Client: My target is a DUF6985 domain-containing protein from Brachyspira. The site is mostly loops, with some strand and helix.

Target: MVKKCEDAIFGEMIYKHSWQKTETINIFGKKFNIVIAAKSYSEKPITKEQQNSYKNFKKNEIKILDKVSAKMNEYINSNKEWILNNLDNNIKLDLLKLLTPKTLLFNQEGDTILLFDCVWDEHGIGINITSGYKIGSQDIFL

Starting minibinder: MLSLRELFRLYAYYFYIYKKSLEEGRFDEARAARQADYAIEAAAGYMRYYVKNREFLRSGAYKQYR

Here is the predicted structure of the unmutated complex.
């Protein structure tokens, strides 16, 4: 039986090893359905820190996602040669072709993290919006 | 020392665990599976295993180890 909660800030969430729902975001000029995940152990309630982070994200969503796009462009351009060496063909370095957002993660520390599949690294990458938009291998944010 | 074939199979197994755990929201388990694959990458050190593993991962063939 799937456990549900009605969180005052996140709304209705289901527990699948974390509190989850699906939302649409607009990034890279396109709409994506992504998983909103609030990390939680043993079905414990979403924390105040997580609530505040989500509230801030929703309030500033356009500005945050524009900054994410700018930081991703910087990252890709700074790593252009090795990214192209990891591709099977001469693909255009276009954010829509290179990145697919999958999960917006709210961890127990109050960080807001956006996780991506990417075409040059099957393990994915992420960006920690709360820590200066730091970009790195997806696993360092989990 | 494991053979290249054995390292490839283990890498594919932990990659499957990584992807499955992410899909199900088991983020700690996903991180642990990635750490296992880092260790396998290190053990394979002198070989171009990344190119071969990328083709395996990109094709979806790793799913046969679920």
């Amino acid at each position: 039986m799937v456990k549900k909660c009605e969180d005052a800030i996140f709304g209705e969430m289901i527990y699948k090893h974390s509190w989850q729902k699906t939302e649409t975001i607009n990034i890279f000029g396109k709409k994506f359905n992504i998983v909103i995940a609030a990390k939680s152990y043993s079905e414990k309630p979403i924390t105040k820190e997580q609530q505040n982070s989500y509230k801030n994200f929703k309030k500033n969503e356009i500005k945050i996602l524009d900054k994410v796009s700018a930081k991703m462009n910087e990252y890709i351009n700074s790593n252009k040669e090795w990214i192209l060496n990891n591709l099977d063909n001469n693909i255009k370095l276009d954010l829509l072709k290179l990145l697919t957002p999958k999960t917006l993660l709210f961890n127990q520390e109050g960080d807001t993290i956006l996780l991506f599949d990417c075409v040059w690294d099957e393990h994915g990458i992420g960006i920690n919006i709360t820590s200066g938009y730091k970009i790195g291998s997806q696993d360092i944010f989990l | 020392m494991l053979s290249l074939r054995e390292l490839f199979r283990l890498y594919a197994y932990y990659f499957y665990i990584y992807k499955k755990s992410l899909e199900e929201g088991r983020f700690d388990e996903a991180r642990a599976a990635r750490q296992a694959d880092y260790a396998i990458e290190a053990a394979a050190g002198y070989m171009r295993y990344y190119v071969k593993n990328r083709e395996f991962l990109r094709s979806g063939a790793y799913k046969q180890y679920r």

Consultant: The structures and outcomes here are all computed, not measured. Each variant changes the reference, our best binder so far; the residues it touches are the target's.

Client: Do p.Glu24Arg, p.Asp28Thr, p.Arg34Trp and p.Leu57Ala strengthen binding? Glu24 grazes the target, Asp28 engages Lys39 and Tyr41, Arg34 meets His123 and Asp139, and Leu57 touches Glu122.

Consultant: No, predicted binding weakens greatly. The binder shifts; Trp34 keeps contact, but Ala57 detaches and Thr28 loses the salt bridge and hydrogen bond, which probably contributes.

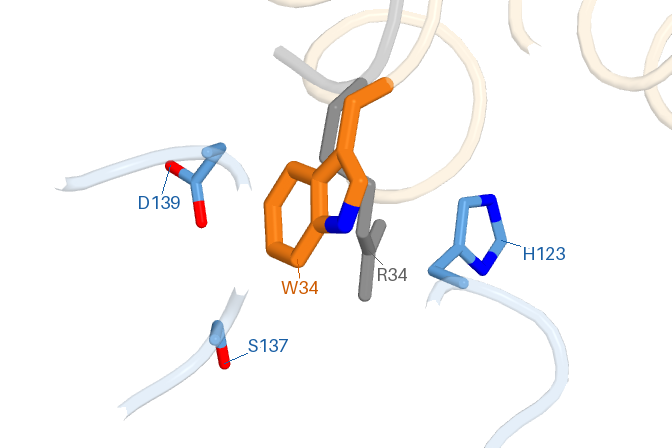
p.Arg34Trp, old side chain gray and new orange, with target His123, Ser137 and Asp139 in blue. Here and below, any dashes link polar atoms that lie close in one sampled model; a bond that most other predictions lack is treated as absent in the text.

Client: Asp37 grazes His123. Is p.Asp37Gln tolerated?

Consultant: Yes, with predicted affinity about unchanged. Gln37 hydrogen-bonds to His123, perhaps offset by losses elsewhere. The reference stays.

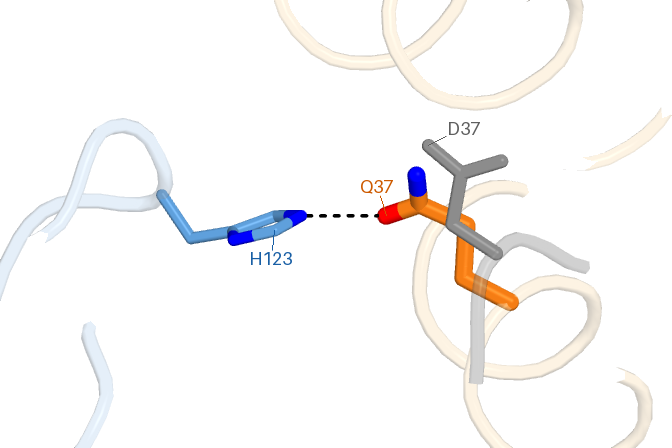
p.Asp37Gln beside target His123.

Client: Do p.Arg31His, p.Ala39Gln and p.Arg48Ala tighten binding? Only Arg31 makes contact, holding Leu142 near target Lys39.

Consultant: Yes, modelled binding tightens, making this the reference. His31 hydrogen-bonds to Asp139's backbone. Less repulsion from Lys39 may help, though no change is isolated.

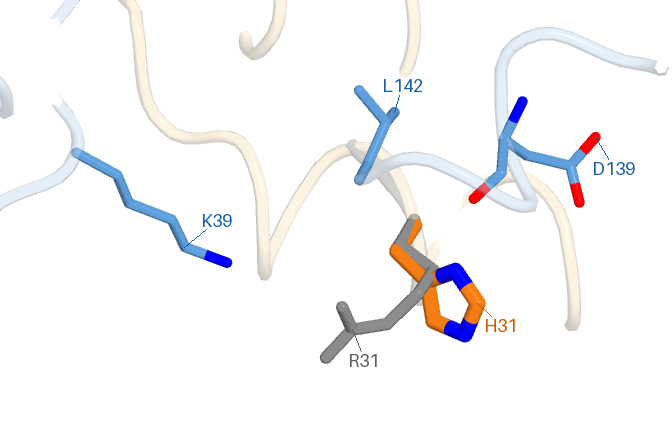
p.Arg31His with target Lys39, Asp139 and Leu142.

Client: Should I prioritize p.Tyr11Ile, p.Leu22Val, p.Tyr38Gln and p.Arg58Phe? Tyr11 touches His123, Leu22 meets Gln138 and Leu142, Tyr38 bonds to Asp139, and Arg58 salt-bridges Asp88 and Glu122.

Consultant: No, predicted binding falls sharply. The binder shifts and all four positions lose most or all contact. Shorter side chains probably cannot reach, and phenylalanine cannot pair with acids.

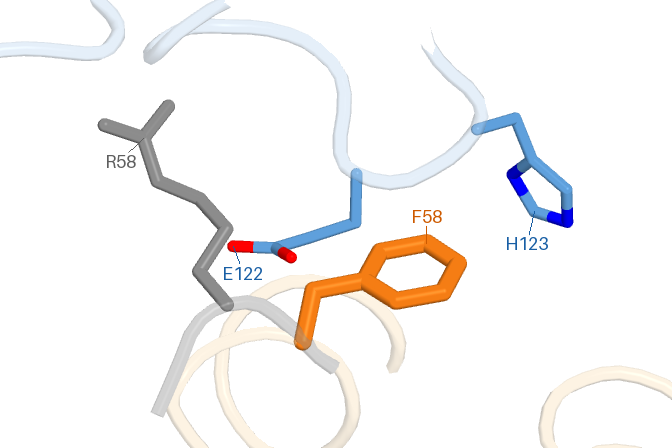
p.Arg58Phe with target Glu122 and His123, the old binder overlaid on the new pose.

Client: Do p.Tyr11Gln, p.Gly25His, p.Phe27Tyr and p.Arg34Thr alter the hold? Tyr11 and Arg34 touch His123, Gly25 skims Gln20, and Phe27 covers Ala37, Leu105 and Leu142.

Consultant: Yes, the modelled hold is far weaker. His25 reaches Gln20 and Val35, but the binder shifts, Tyr27 leaves Leu142, and Gln11 and Thr34 leave His123, plausibly costing more.

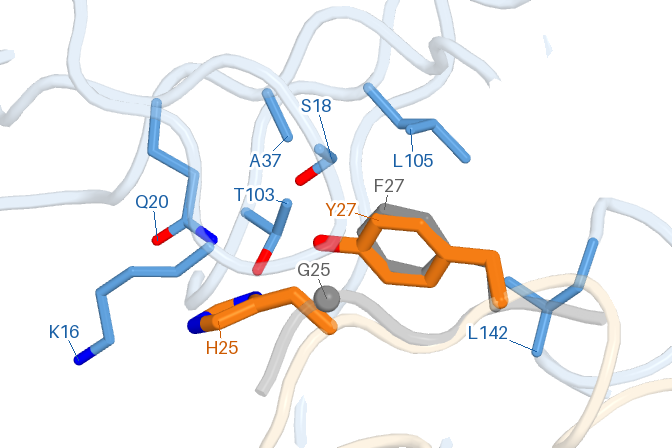
p.Phe27Tyr and p.Gly25His with target Gln20, Ala37, Leu105 and Leu142.

Client: Gain, loss or no change from p.Ala44Pro, in a loop without steady target contact?

Consultant: A predicted gain, carried forward. Pro44 makes no contact either, but binder Tyr50 now hydrogen-bonds to Glu122. Proline may stiffen the loop and position the third helix.

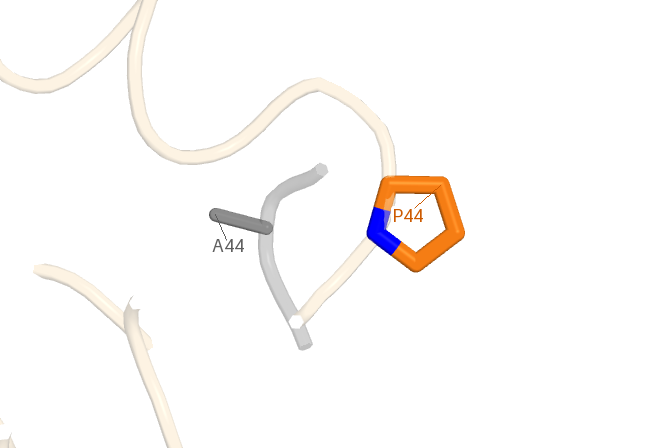
p.Ala44Pro, the old binder overlaid on the new pose, with no target residue nearby.

Client: Asp37 still grazes His123. Does p.Asp37Gln strengthen binding now?

Consultant: No, predicted binding roughly matches the reference, which stays. Gln37 again bonds to His123, but binder Gln35 and Tyr38 lose hydrogen bonds, suggesting an even trade.

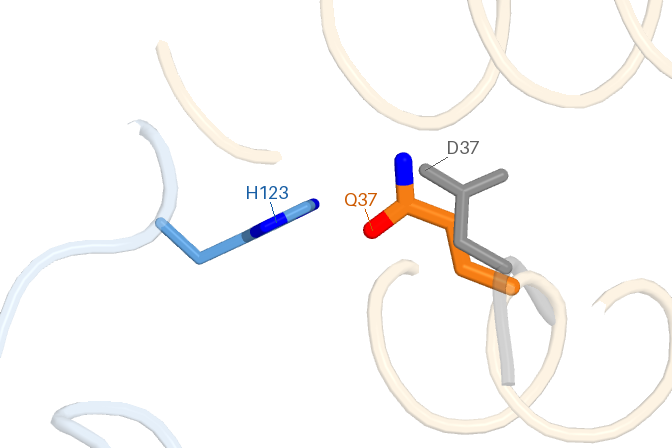
p.Asp37Gln with target His123.

Client: Are p.Ala30Phe, p.Arg34Trp and p.Gln35His tolerated? Ala30 brushes Leu142, Arg34 meets His123 and Asp139, and Gln35 hydrogen-bonds to Asp139.

Consultant: No, much of the predicted affinity is lost. No reliable complex emerges, so crowding by the rings is only a guess.

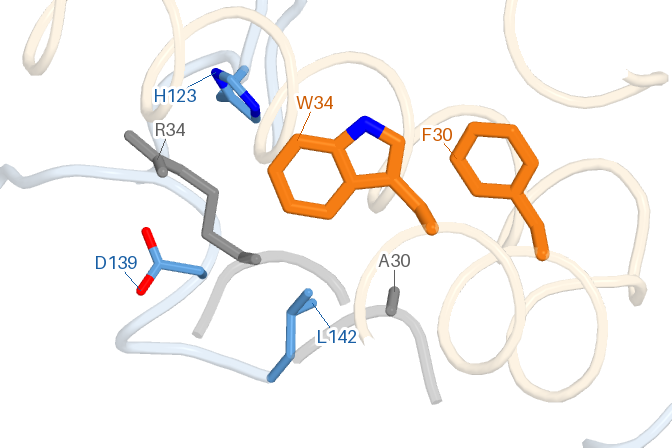
p.Arg34Trp and p.Ala30Phe overlaid on the earlier pose, with target His123, Asp139 and Leu142.

Client: Tyr65 lacks steady target contact. Does p.Tyr65Phe bind more tightly?

Consultant: No, about as tightly in the model, so it isn't kept. Phe65 also sits apart, so the hydroxyl seems dispensable.

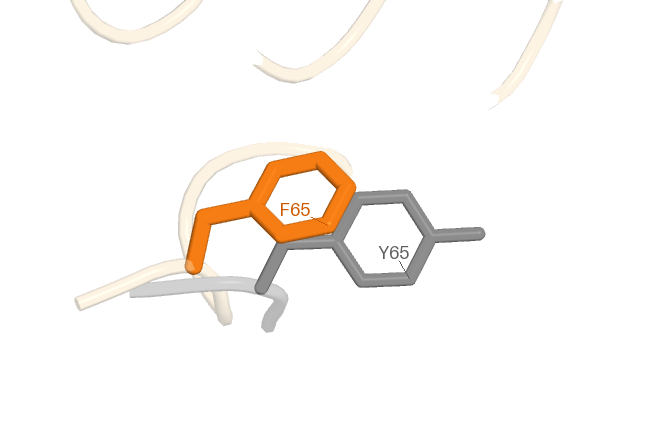
p.Tyr65Phe, with no target residue nearby.

Client: Should I prioritize p.Tyr11Met, p.Arg26Ser, p.Phe27Gln and p.Arg54His? The old residues touch His123, His17, the Leu105 patch and Asn86, respectively.

Consultant: No, expected binding falls steeply, and the binder's placement is uncertain. Polar glutamine probably suits that hydrophobic patch poorly, though any of these changes could contribute.

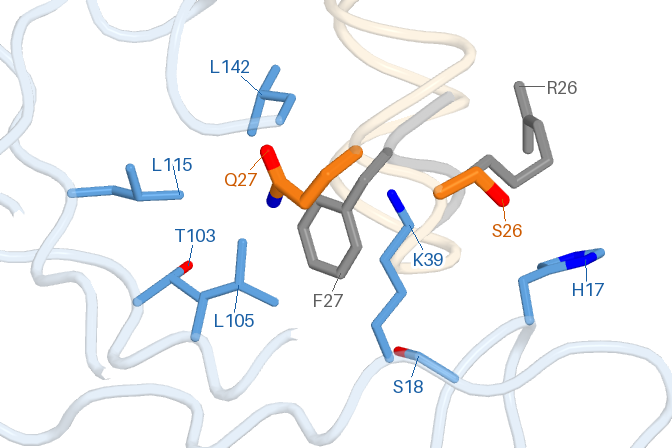
p.Phe27Gln and p.Arg26Ser overlaid on the earlier pose, with target His17, Leu105 and Leu142.

Client: Lys19 salt-bridges Asp117, while Gln35 and Tyr50 hydrogen-bond to Asp139 and Glu122. Do p.Lys19Met, p.Gln35Glu and p.Tyr50Leu change the hold?

Consultant: Yes, it is predicted to loosen greatly, with no dependable pose. Removing a positive charge and adding a negative one likely suits this acidic surface badly.

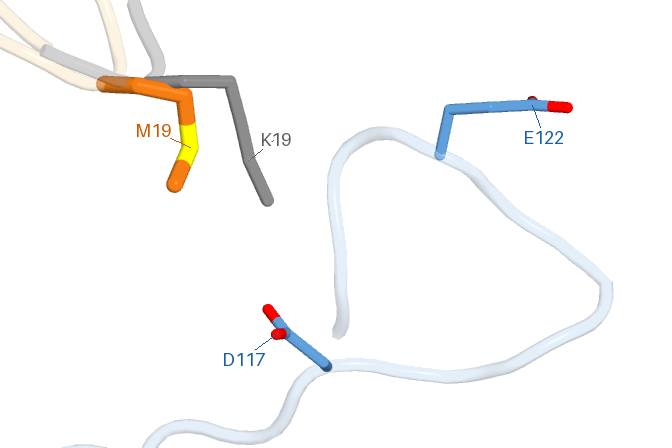
p.Lys19Met overlaid on the earlier pose, with target Asp117 and Glu122.

Client: Gain, loss or no change from p.Phe27Leu, p.Arg34Lys and p.Tyr50Arg? The old residues meet the Leu105 patch, His123 and Glu122, respectively.

Consultant: A large predicted loss, with contacts unresolved. Leucine stays hydrophobic and lysine positive, so shape may matter, unless Arg50 is responsible.

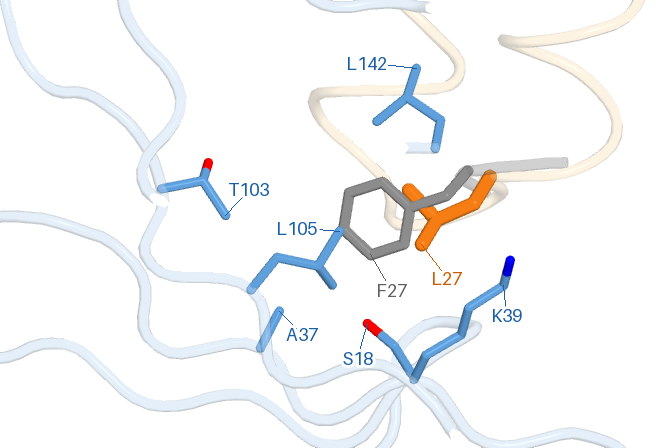
p.Phe27Leu overlaid on the earlier pose, with target Ala37, Leu105 and Leu142.

Client: Ala42 has no steady target partner. Does p.Ala42Arg strengthen binding?

Consultant: No, computed binding is about level, and the reference stays. Arg42 finds no partner either, which may be why, although binder Arg54 gains a salt bridge to Asp88.

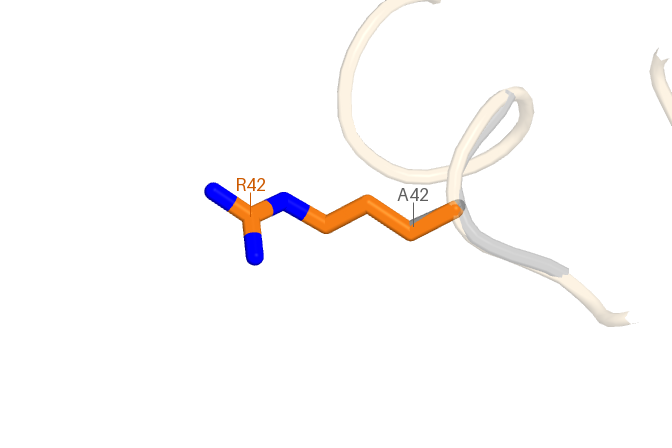
p.Ala42Arg, with no target residue nearby.

Client: Is p.Arg34His tolerated, where arginine lies against His123 and Asp139?

Consultant: No, predicted affinity drops. His34 keeps both partners and adds a hydrogen bond to Asp139, while binder Tyr38 stops packing there. With other contacts gained too, the drop lacks a clear explanation.

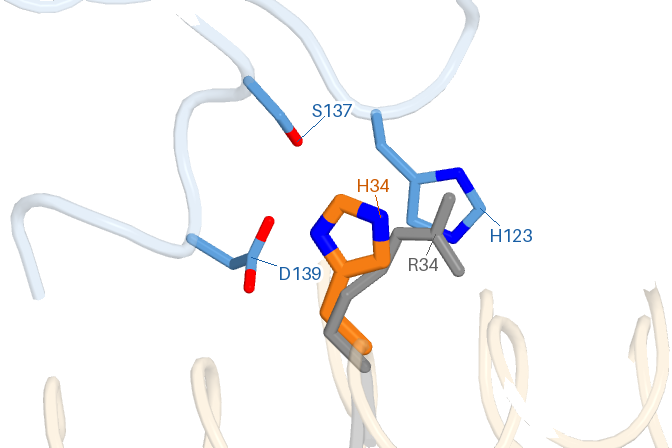
p.Arg34His with target His123, Ser137 and Asp139.

Client: Do p.Gly25His, p.Arg34Asn and p.Arg54Asn tighten binding? Gly25 skims Gln20, Arg34 meets His123 and Asp139, and Arg54 bonds to Asn86.

Consultant: No, modelled binding is far looser. His25 hydrogen-bonds to Gln20 and Asn34 to Asp139, but Asn54 hardly reaches Asn86 and binder Lys19 loses its salt bridge. The losses apparently dominate.

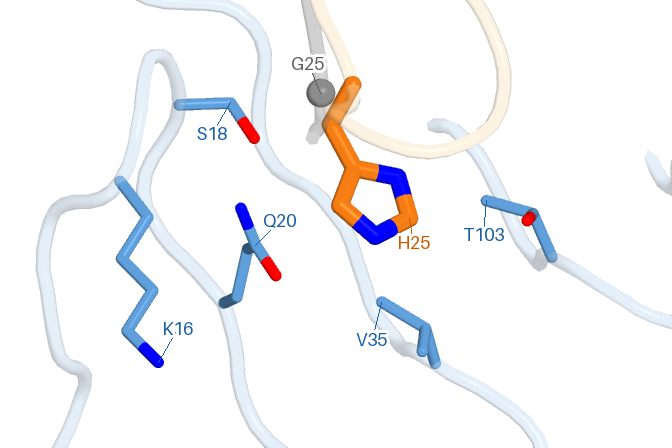
p.Gly25His with target Lys16, Gln20 and Val35.

Client: Should I prioritize p.Arg26Thr, p.Asp28Glu, p.Arg34His and p.Gln35Lys? Arg26 touches His17, Asp28 engages Lys39 and Tyr41, and Arg34 and Gln35 share Asp139.

Consultant: No, predicted binding falls heavily, without a trustworthy pose. His34 is unfavorable alone, and the others probably add to the damage.

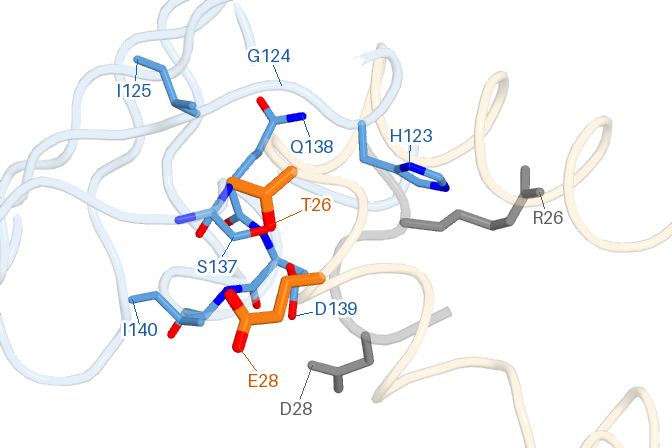
p.Asp28Glu and p.Arg26Thr overlaid on the earlier pose, with target His123, Gln138 and Asp139.

Client: Do p.Ala42Arg, p.Tyr46Phe, p.Glu55Gly and p.Tyr65Phe alter the hold? Glu55 lies near target Asp88; the rest lack steady contacts.

Consultant: Yes, the predicted hold improves, and this becomes the reference. None of the new residues makes steady contact. Arg42 and Phe65 are each neutral alone, so relieving repulsion from Asp88 is plausible, though Phe46 or the combination could contribute.

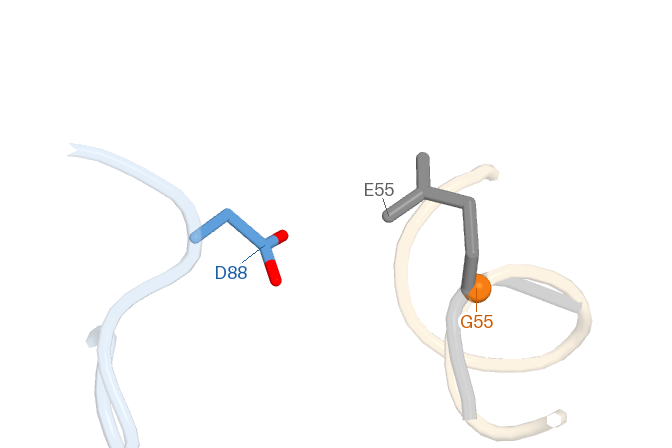
p.Glu55Gly with target Asp88.

Client: Gain, loss or no change from p.Glu24Lys, p.Gln35Leu and p.Arg58Lys? Glu24's backbone bonds to Gln20, Gln35 to Asp139, and Arg58 to Asp88, Glu122 and target backbone.

Consultant: A large computed loss, with placement uncertain. Lysine may not reproduce arginine's fan of hydrogen bonds, and leucine's side chain forms none.

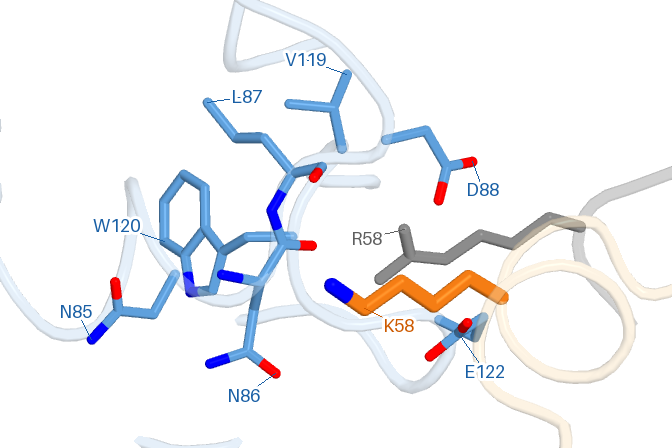
p.Arg58Lys overlaid on the earlier pose, with target Asn86, Asp88, Trp120 and Glu122.

Client: Do p.Gly25His, p.Arg26Ile and p.Arg58Asn strengthen binding? Gly25 skims Gln20, Arg26 touches His17, and Arg58 bridges Asp88 and Glu122.

Consultant: No, predicted binding weakens greatly, and no convincing complex forms. Short, neutral asparagine cannot make those salt bridges, which may be part of the cause.

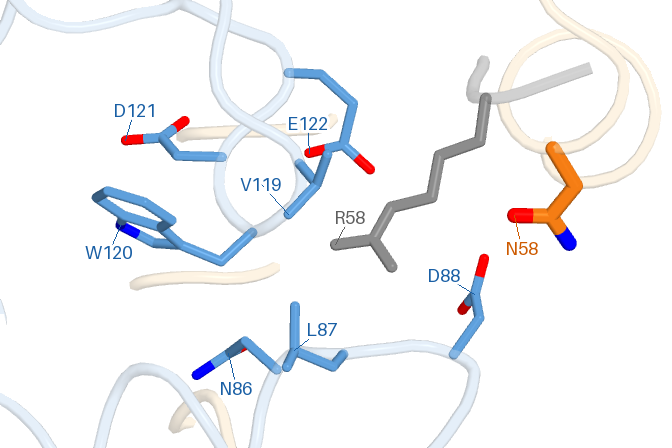
p.Arg58Asn overlaid on the earlier pose, with target Asn86, Asp88, Trp120 and Glu122.

Client: Which design comes out best?

Consultant: The one carrying p.Arg31His, p.Ala39Gln, p.Ala42Arg, p.Ala44Pro, p.Tyr46Phe, p.Arg48Ala, p.Glu55Gly and p.Tyr65Phe, predicted to bind far better than the start.

Its sequence: MLSLRELFRLYAYYFYIYKKSLEEGRFDEAHAARQADYQIERAPGFMAYYVKNRGFLRSGAYKQFR

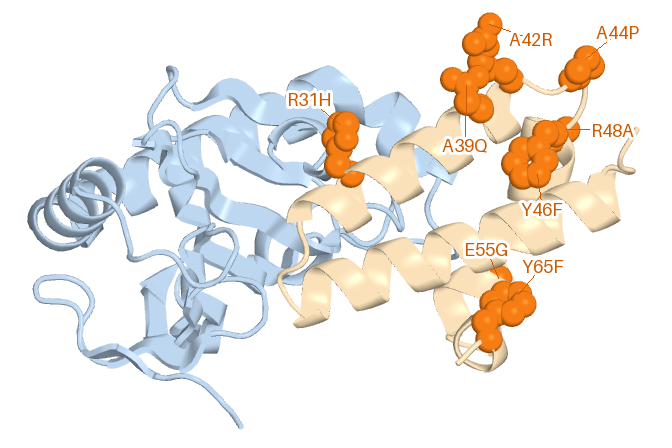
The final complex, target pale blue and binder pale orange, with changed side chains as orange spheres.

Client: What does this target want from a binder?

Consultant: The predictions favor aromatic Tyr11, Phe15 and Tyr18 around target His123, and hydrophobic Leu22 and Phe27 against target Leu142. They favor complementary charges: binder Lys19 for Asp117, Asp28 for Lys39, and Arg58 for Asp88 and Glu122. Binder Gln35 and Tyr38 supply hydrogen bonds to Asp139, Tyr50 to Glu122, and Arg54 to Asn86. Much of this rests on contacts and grouped changes, so individual contributions are uncertain.

They also favor keeping binder Arg34, since every variant replacing it fares worse, and disfavor swapping several contact residues at once, even conservatively. Avoid like charges near target Lys39 and Asp88, and keep the binder's loop proline. An added hydrogen bond alone does not guarantee better predicted binding.